# Substitutions in a minibinder against a TonB C-terminal domain-containing protein

Target, a TonB C-terminal domain-containing protein from Pseudomonadota (possibly one domain of it): MSLLVGLPAIGLALLASGGADAFGGIEPWRTLPQTLRGTQHVPLRAGETGQAPADTLKALYPALAACWRVPEGLSRFERAEITARLSLRRDGSVIGTPQVTFAKTPGDAKTRDILIRATLDAIARCTPVRLTPGLGGAIAGRPLALRFIYDGPRGQGI

Starting binder, 65 residues: QPERRIESLAELKIWIEAFEGERPVLREYLRSGRLRLSERARREMSPEDLAKYDSLAAAIIAEPQ

Structure prediction before any mutation:
Amino acid sequence: MSLLVGLPAIGLALLASGGADAFGGIEPWRTLPQTLRGTQHVPLRAGETGQAPADTLKALYPALAACWRVPEGLSRFERAEITARLSLRRDGSVIGTPQVTFAKTPGDAKTRDILIRATLDAIARCTPVRLTPGLGGAIAGRPLALRFIYDGPRGQGI
Amino acid sequence: QPERRIESLAELKIWIEAFEGERPVLREYLRSGRLRLSERARREMSPEDLAKYDSLAAAIIAEPQ
Repeated sequence: MSLLVGLPAIGLALLASGGADAFGGIEPWRTLPQTLRGTQHVPLRAGETGQAPADTLKALYPALAACWRVPEGLSRFERAEITARLSLRRDGSVIGTPQVTFAKTPGDAKTRDILIRATLDAIARCTPVRLTPGLGGAIAGRPLALRFIYDGPRGQGI
Repeated sequence: QPERRIESLAELKIWIEAFEGERPVLREYLRSGRLRLSERARREMSPEDLAKYDSLAAAIIAEPQ
């Protein structure tokens, strides 16, 4: 008797947790977000990166994405979204290995894998990023989730 | 106990940036003390930065709604 009741309650708790996230998770008394999230359209347009060390998250995200380029040898495609999760040391180097946590890409699995690799390679090429001491100290060890959005040739003037 | 300790003025500014467009959430976390300056950071910050921190946090807490 107690095992059957416990199983349904456990399942309901899991659904409620997933359901709450589906509604945006914007309840003021929920736990603080553990991950800093950003979105960057790629490839960067001229002038989207500065030469100065990044002192804000708004300056950090373009700096992390600055090395992203459309991979050669792929057919034209309209849009790709790739989210990478990473953490930085205070000197702007990557801690461990960045991971892709979401990918919505056109075409087949080979195209997805090429775009995922291109995104991870871009992060490796642009790190260490230059950070002010203040930003470096504030974000050191914090999980970042950066969403890379490619809007296709018409969206980027390619 | 605070849910998260802030360790610098720069970190508060990051939270302000991260909650852009969701300011009431940040305000309630600061009001409730679930997000607050750590005791260590308060001891180690320059008086100038501490004054800036306290002024900025107080201004956010005092916002309506």

The site has two parts. Target L36, L57, L135, A138 and I139 form a hydrophobic patch, with K58 and R142 nearby, and the binder's first helix lies across it. Beside the patch runs a target loop, R30 to P33, which meets both that helix and the binder's second helix and strands.

All structures and changes in binding here come from computation, not measurement. Each step is compared with the parent, the best design up to that point.

## Step 1: I14F

Binder I14, in the first helix, sits against target L36, L57, L135, A138 and I139. With phenylalanine there, predicted binding is sharply reduced. No reliable pose emerges, and the substitution is dropped. The patch probably has too little room for a rigid aromatic ring.

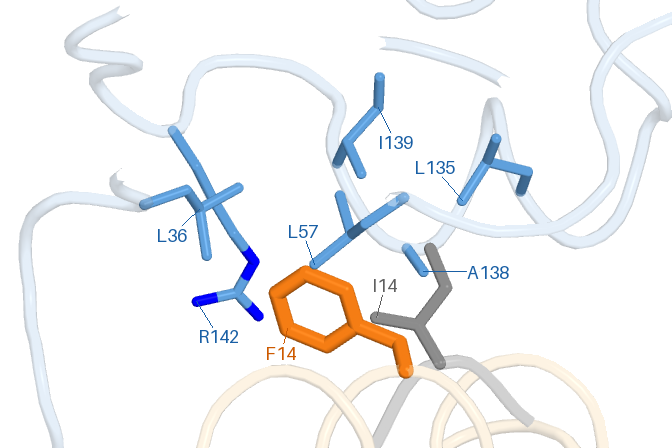
I14F among target L36, L57, L135, A138, I139 and R142, with the old side chain gray, the new one orange and target residues blue. Each close-up shows one of several predicted models, with close polar atoms joined by dashes; the text goes by what most predictions agree on, which may be fewer bonds.

## Step 2: Y29L

In the second helix, binder Y29 lies along target R30, T31 and L32 and hydrogen bonds to their backbone. Leucine is predicted to weaken binding, so tyrosine stays. The binder shifts, and L29 only grazes target L32. Being shorter and lacking a hydroxyl, leucine seems unable to hold the loop in the same way.

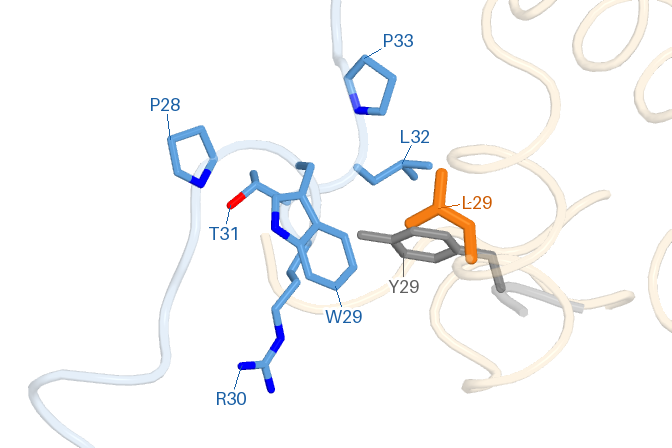
Y29L beside target residues P28 to P33.

## Step 3: W15Q

Binder W15, in the first helix, rests on target L32 and P33. Predicted binding is improved with glutamine, and this variant becomes the parent.

Q15 itself only brushes target L32 and R142, but the pose changes. Binder R4 gains a hydrogen bond to the backbone of target L32, and binder V25 settles on target T31 and L32. Binder E11 loses its salt bridge to target R142, binder Y29 its bond to target R30, and binder L35 its packing on target L32. The gain may come from this reseating on the loop.

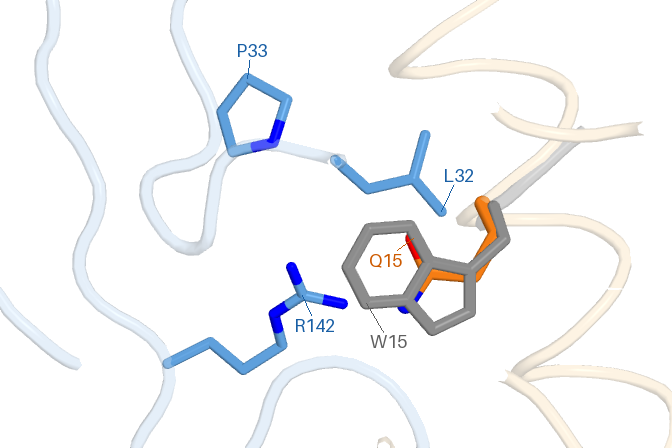
W15Q with target L32, P33 and R142.

## Step 4: E17Y/F19I/E28N

Binder E17 lies against target T56 and L57, hydrogen bonds to the backbone of L57 and K58, and forms a salt bridge with K58. Binder F19 covers target L32, P33 and L36, while binder E28 touches target F23 and I26. The three substitutions are predicted to weaken binding greatly, and none is kept. There is no dependable pose. Losing the polar contacts of E17 is a plausible cause, though the three effects cannot be separated.

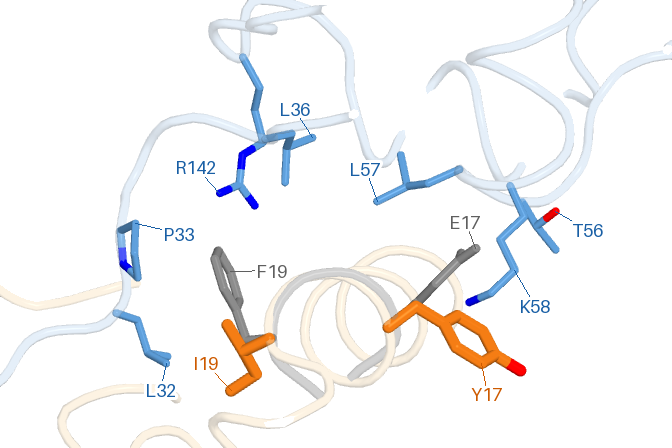
E17Y and F19I laid onto the parent's pose, near target L32, P33, L36, T56, L57 and K58.

## Step 5: Q1T

Q1, the binder's first residue, touches target T31. Threonine is predicted to strengthen binding and is carried forward, making W15Q/Q1T the parent. T1 has no lasting contact with the target, so the contacts do not account for the gain.

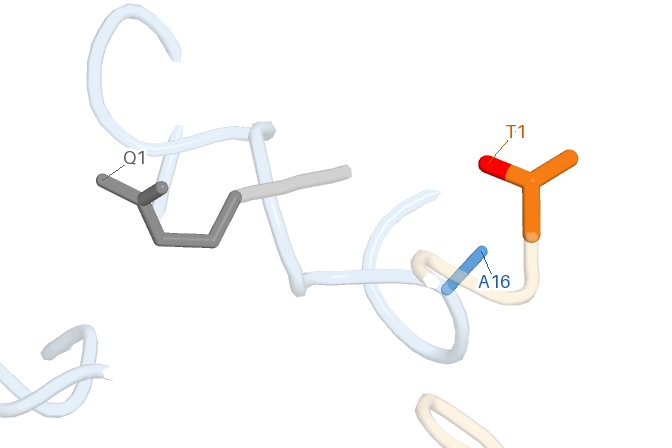
Q1T, with the earlier binder laid onto the new pose and target A16 drawn.

## Step 6: Y29I

Binder Y29 now sits on target T31 and L32 and hydrogen bonds to the L32 backbone. With isoleucine, predicted binding is greatly reduced, and the parent stands. I29 still meets target L32, but the binder moves. Its R4 loses the bond to L32, its E22 leaves target P33 and its V25 leaves target T31. As with leucine, an aliphatic side chain appears insufficient to hold the binder in place.

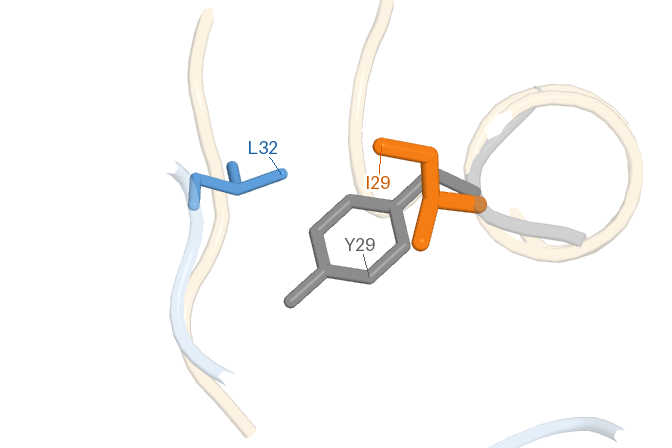
Y29I next to target L32, with the earlier binder laid onto the new pose.

## Step 7: E22D

Binder E22, in the loop between the first two helices, leans on target P33. Aspartate keeps the charge and is one methylene shorter. It is predicted to weaken binding considerably and is discarded. D22 makes no steady contact, and the pose shifts, costing binder R4, V25 and L26 contacts with the target loop. Reach seems to matter here more than charge.

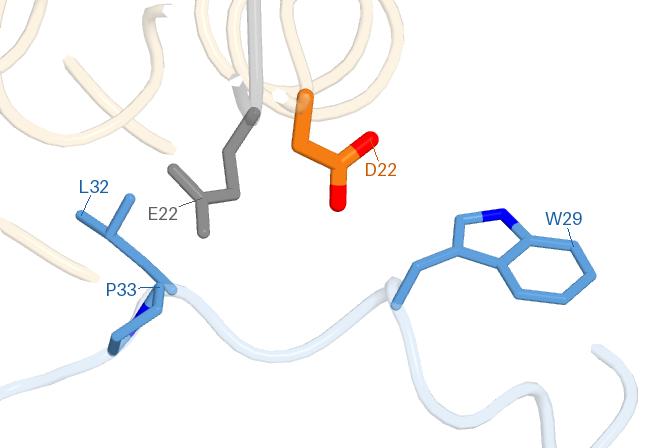
E22D near target W29, L32 and P33.

## Step 8: R4I

From the first strand, binder R4 lies against target L32 and hydrogen bonds to the backbone of L32 and P33, close to the like charge of target R142. Predicted binding is much reduced with isoleucine, so arginine remains. I4 scarcely reaches target L32, and binder Y29 loses its backbone bond as well. The arginine's length and hydrogen bonds apparently outweigh any repulsion from R142.

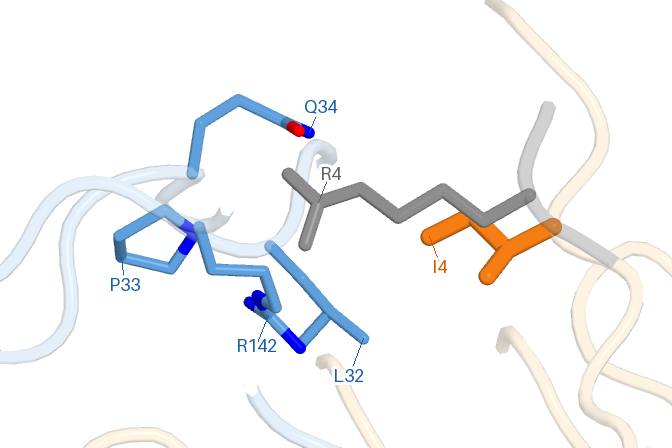
R4I with target L32, P33, Q34 and R142.

## Step 9: Y29Q

Glutamine replaces binder Y29, which contacts target T31 and L32 and bonds to the L32 backbone. The change is predicted to weaken binding strongly and is not kept. Q29 does find a hydrogen bond, to the backbone of target R30, but the ring's packing is gone and binder R4 loses its hold on target L32 and P33. A polar group alone seems no more adequate than an aliphatic one.

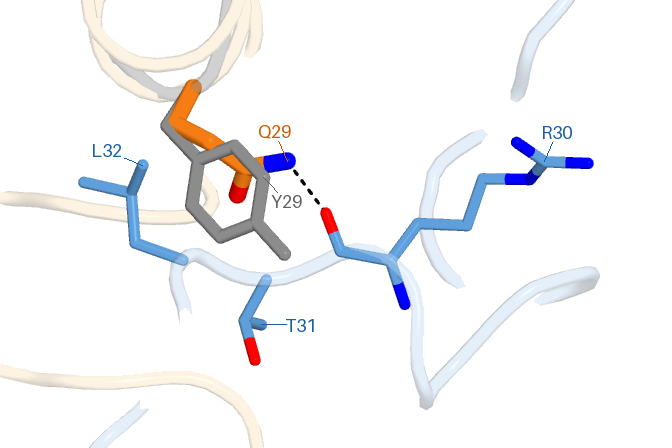
Y29Q beside target R30, T31 and L32, with the earlier binder laid onto the new pose.

## Step 10: V25A/S32G/L35I

Binder V25 nestles against target R30, T31 and L32. Binder S32, also in the second helix, has no steady contact, and binder L35, in the second strand, grazes target L32. Predicted binding is sharply reduced, and the set is rejected.

I35 packs against target L32, but A25 and G32 make no lasting contact. The pose shifts, and binder R4, E22 and L26 lose contacts with the loop. The smaller side chain at 25 could be responsible, as could a helix loosened by glycine.

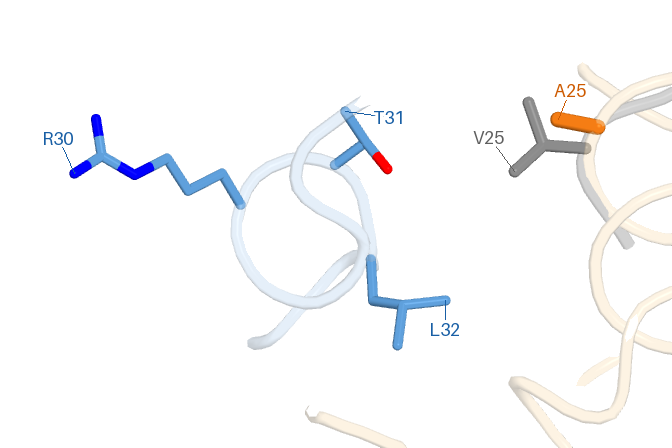
V25A beside target R30, T31 and L32.

## Step 11: E22W

Tryptophan takes the place of binder E22, which rests on target P33. Predicted binding is essentially unchanged, and the parent is retained. W22 also rests on P33, and binder T1 picks up a contact with target I26. Together with E22D, this suggests that in this parent the position needs enough length to reach the proline, with or without a charge.

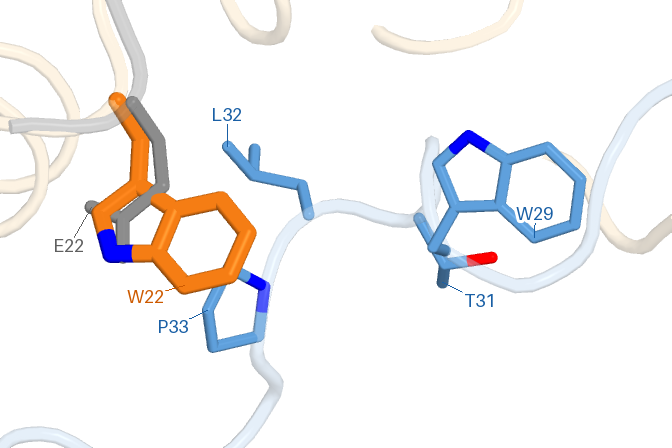
E22W with target W29, T31, L32 and P33.

## Step 12: E28Y

In the current parent, binder E28 in the second helix has no steady contact with the target. Tyrosine is predicted to weaken binding and is dropped. Y28 makes no steady contact either, which leaves the loss unexplained.

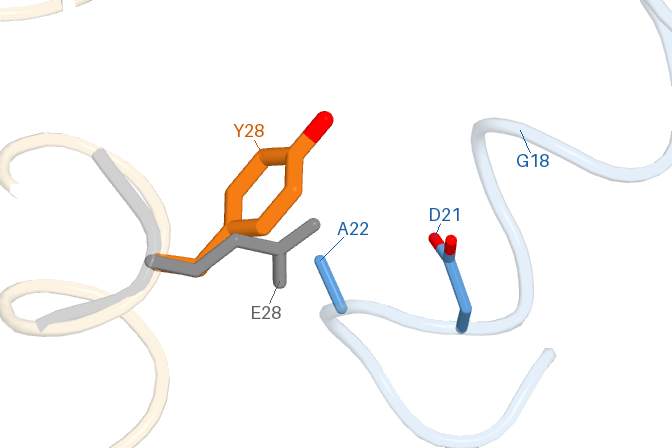
E28Y with target G18, D21 and A22, the earlier binder laid onto the new pose.

## Step 13: E17Q/V25A/Y29F

Binder E17 bonds to the backbone of target L57 and K58, binder V25 sits on target R30 to L32, and binder Y29 bonds to the L32 backbone. With all three replaced, predicted binding is greatly reduced, and the parent stays. The model finds no convincing pose. A charge, some packing and a hydroxyl disappear together, so no single loss can be blamed.

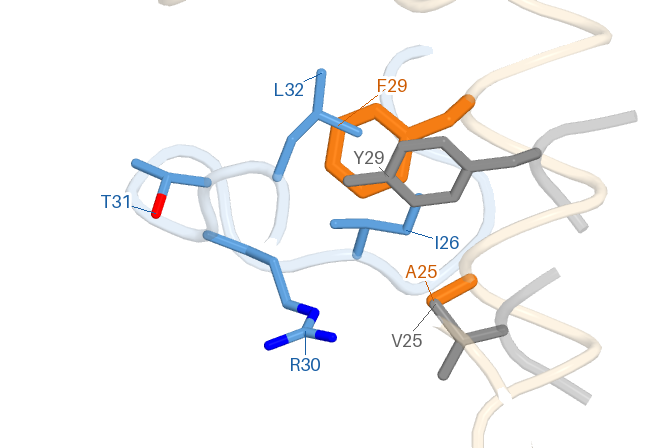
Y29F and V25A near target I26, R30, T31 and L32.

## Step 14: R4E

This substitution reverses the charge of binder R4, which bonds to the backbone of target L32 and P33 near target R142. It is predicted to weaken binding severely and is discarded. No reliable pose forms. Glutamate might attract R142, but like isoleucine it cannot donate side-chain hydrogen bonds to backbone carbonyls, which is probably the arginine's role in this parent.

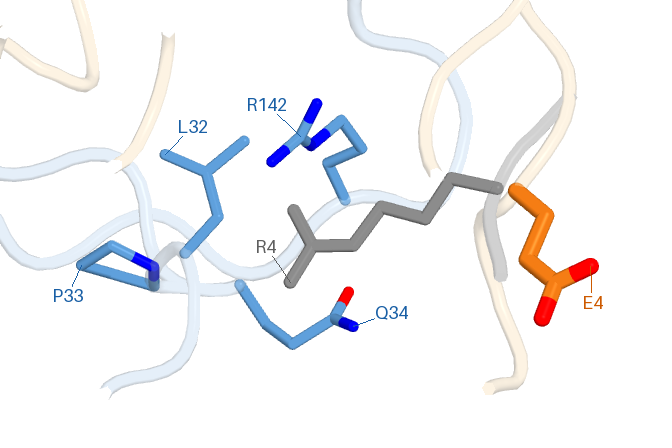
R4E laid onto the parent's pose, with target L32, P33, Q34 and R142.

## Step 15: I14L/Q15W/F19M

All three positions lie in the first helix. Binder I14 fills the hydrophobic patch, Q15 grazes target R142, and F19 covers target L32 and P33. Predicted binding is improved, and the variant becomes the parent.

L14 keeps target L36, L57, A138 and I139, and trades L135 for R142. The restored W15 and the new M19 both lie on target L32 and P33. Binder E11 regains its salt bridge to target R142, binder E22 leaves target P33 to pair with R30, and binder L35 packs on target L32 while binder V25 and L26 let go of it.

Since removing tryptophan helped in step 3, its value seems to depend on context. Flexible leucine and methionine may accommodate it better, but no substitution here is tested alone.

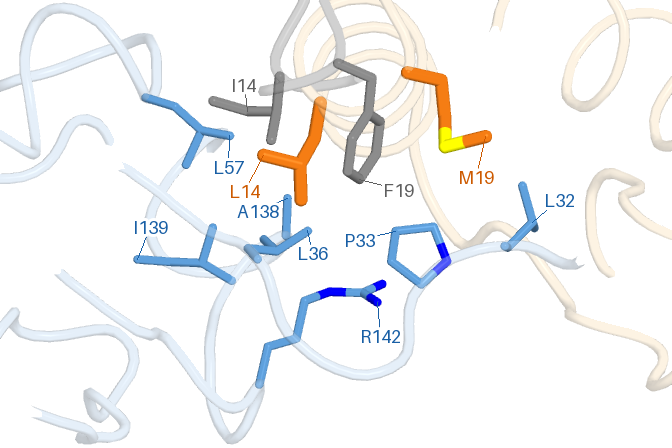
I14L and F19M with target L32, P33, L36, L57, A138, I139 and R142.

## Step 16: E17R

Binder E17 still lies on target T56 and L57 and bonds to the backbone of L57 and K58. Arginine is predicted to weaken binding drastically, so glutamate stays. The variant has no dependable pose. The carboxylate probably accepts hydrogen bonds from backbone amides, which arginine cannot do, and a positive charge would sit poorly beside target K58.

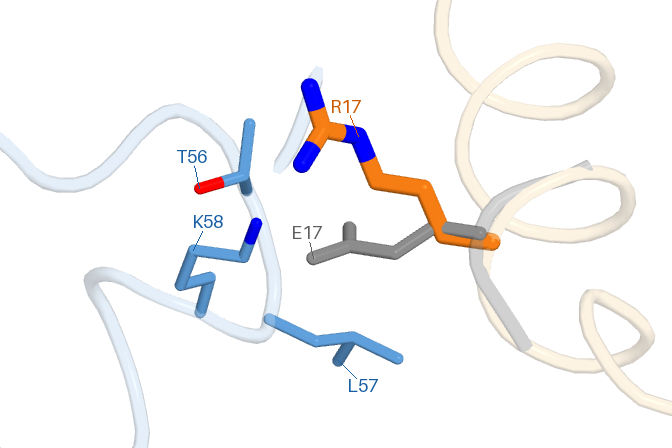
E17R laid onto the parent's pose at target T56, L57 and K58.

## Step 17: E28D

In this parent, binder E28 touches target F23, G24 and I26. With aspartate, predicted binding is about the same, and the parent is kept. D28 has no steady contact, and the salt bridge from binder E22 to target R30 disappears. Both interactions appear to contribute little.

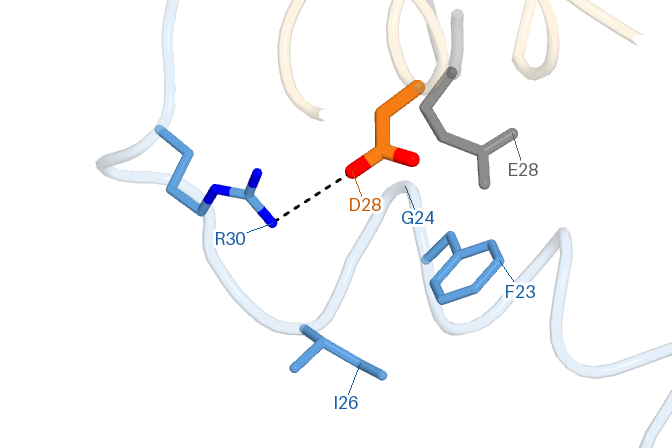
E28D near target F23, G24, I26 and R30.

## Step 18: E17K/E28D/L35F

These substitutions alter binder E17 at the backbone of target L57 and K58, binder E28 at target F23, G24 and I26, and binder L35 at target L32. Predicted binding is heavily reduced, and the set is rejected. No credible pose results. E28D alone was neutral and E17R alone was damaging, so the lysine is the likeliest cause, although L35F may contribute.

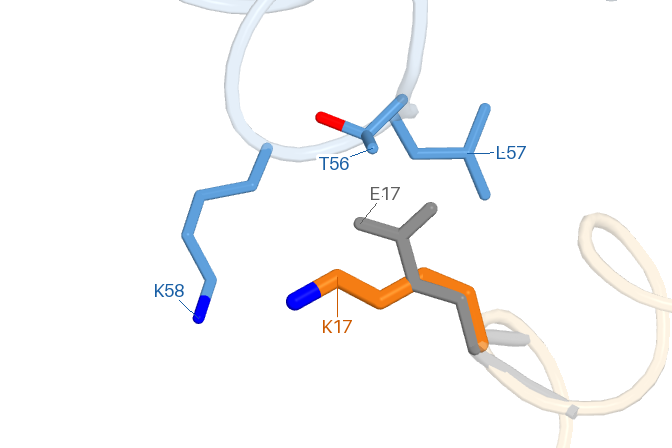
E17K laid onto the parent's pose at target T56, L57 and K58.

## The final design

The best design is the one from step 15: TPERRIESLAELKLWIEAMEGERPVLREYLRSGRLRLSERARREMSPEDLAKYDSLAAAIIAEPQ

It differs from the start by Q1T/I14L/F19M, with position 15 back at tryptophan. Its predicted binding is greatly improved over the start, and its interface is modelled with confidence.

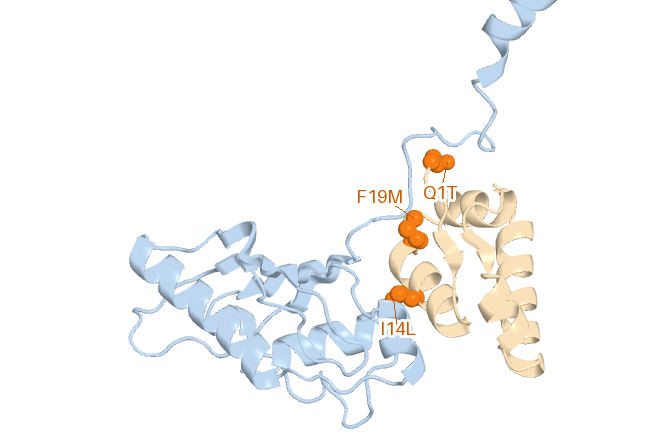
The final complex, with the target pale blue, the binder pale orange and side chains that differ from the start as orange spheres.

## What this target wants from a binder

At the hydrophobic patch, the predictions favor an aliphatic side chain at binder position 14, either leucine or isoleucine, and disfavor phenylalanine. Nearby they favor glutamate at 17, bonded to the backbone of target L57 and K58. Every variant that replaces it loses a reliable pose, though only arginine is tested alone. Binder E11 pairs with target R142 in the final design but is never varied.

Along the target loop, the predictions favor surrounding L32, with binder R4, W15, M19, Y29 and L35 all against it. Position 4 prefers arginine to isoleucine or glutamate despite the nearby target R142. Position 29 prefers tyrosine to leucine, isoleucine or glutamine. Both residues bond to the loop's backbone in earlier parents, while in the final model they contribute packing. Position 15 is best judged together with 14 and 19, where tryptophan accompanies leucine and methionine.

At the edges, the predictions favor a long side chain at binder position 22 and tolerate either acid at 28, where tyrosine is disfavored. The main things to avoid are an aromatic ring at 14, a positive charge at 17, and shorter side chains at 4, 22 and 29, and possibly 25, where the binder must reach the loop.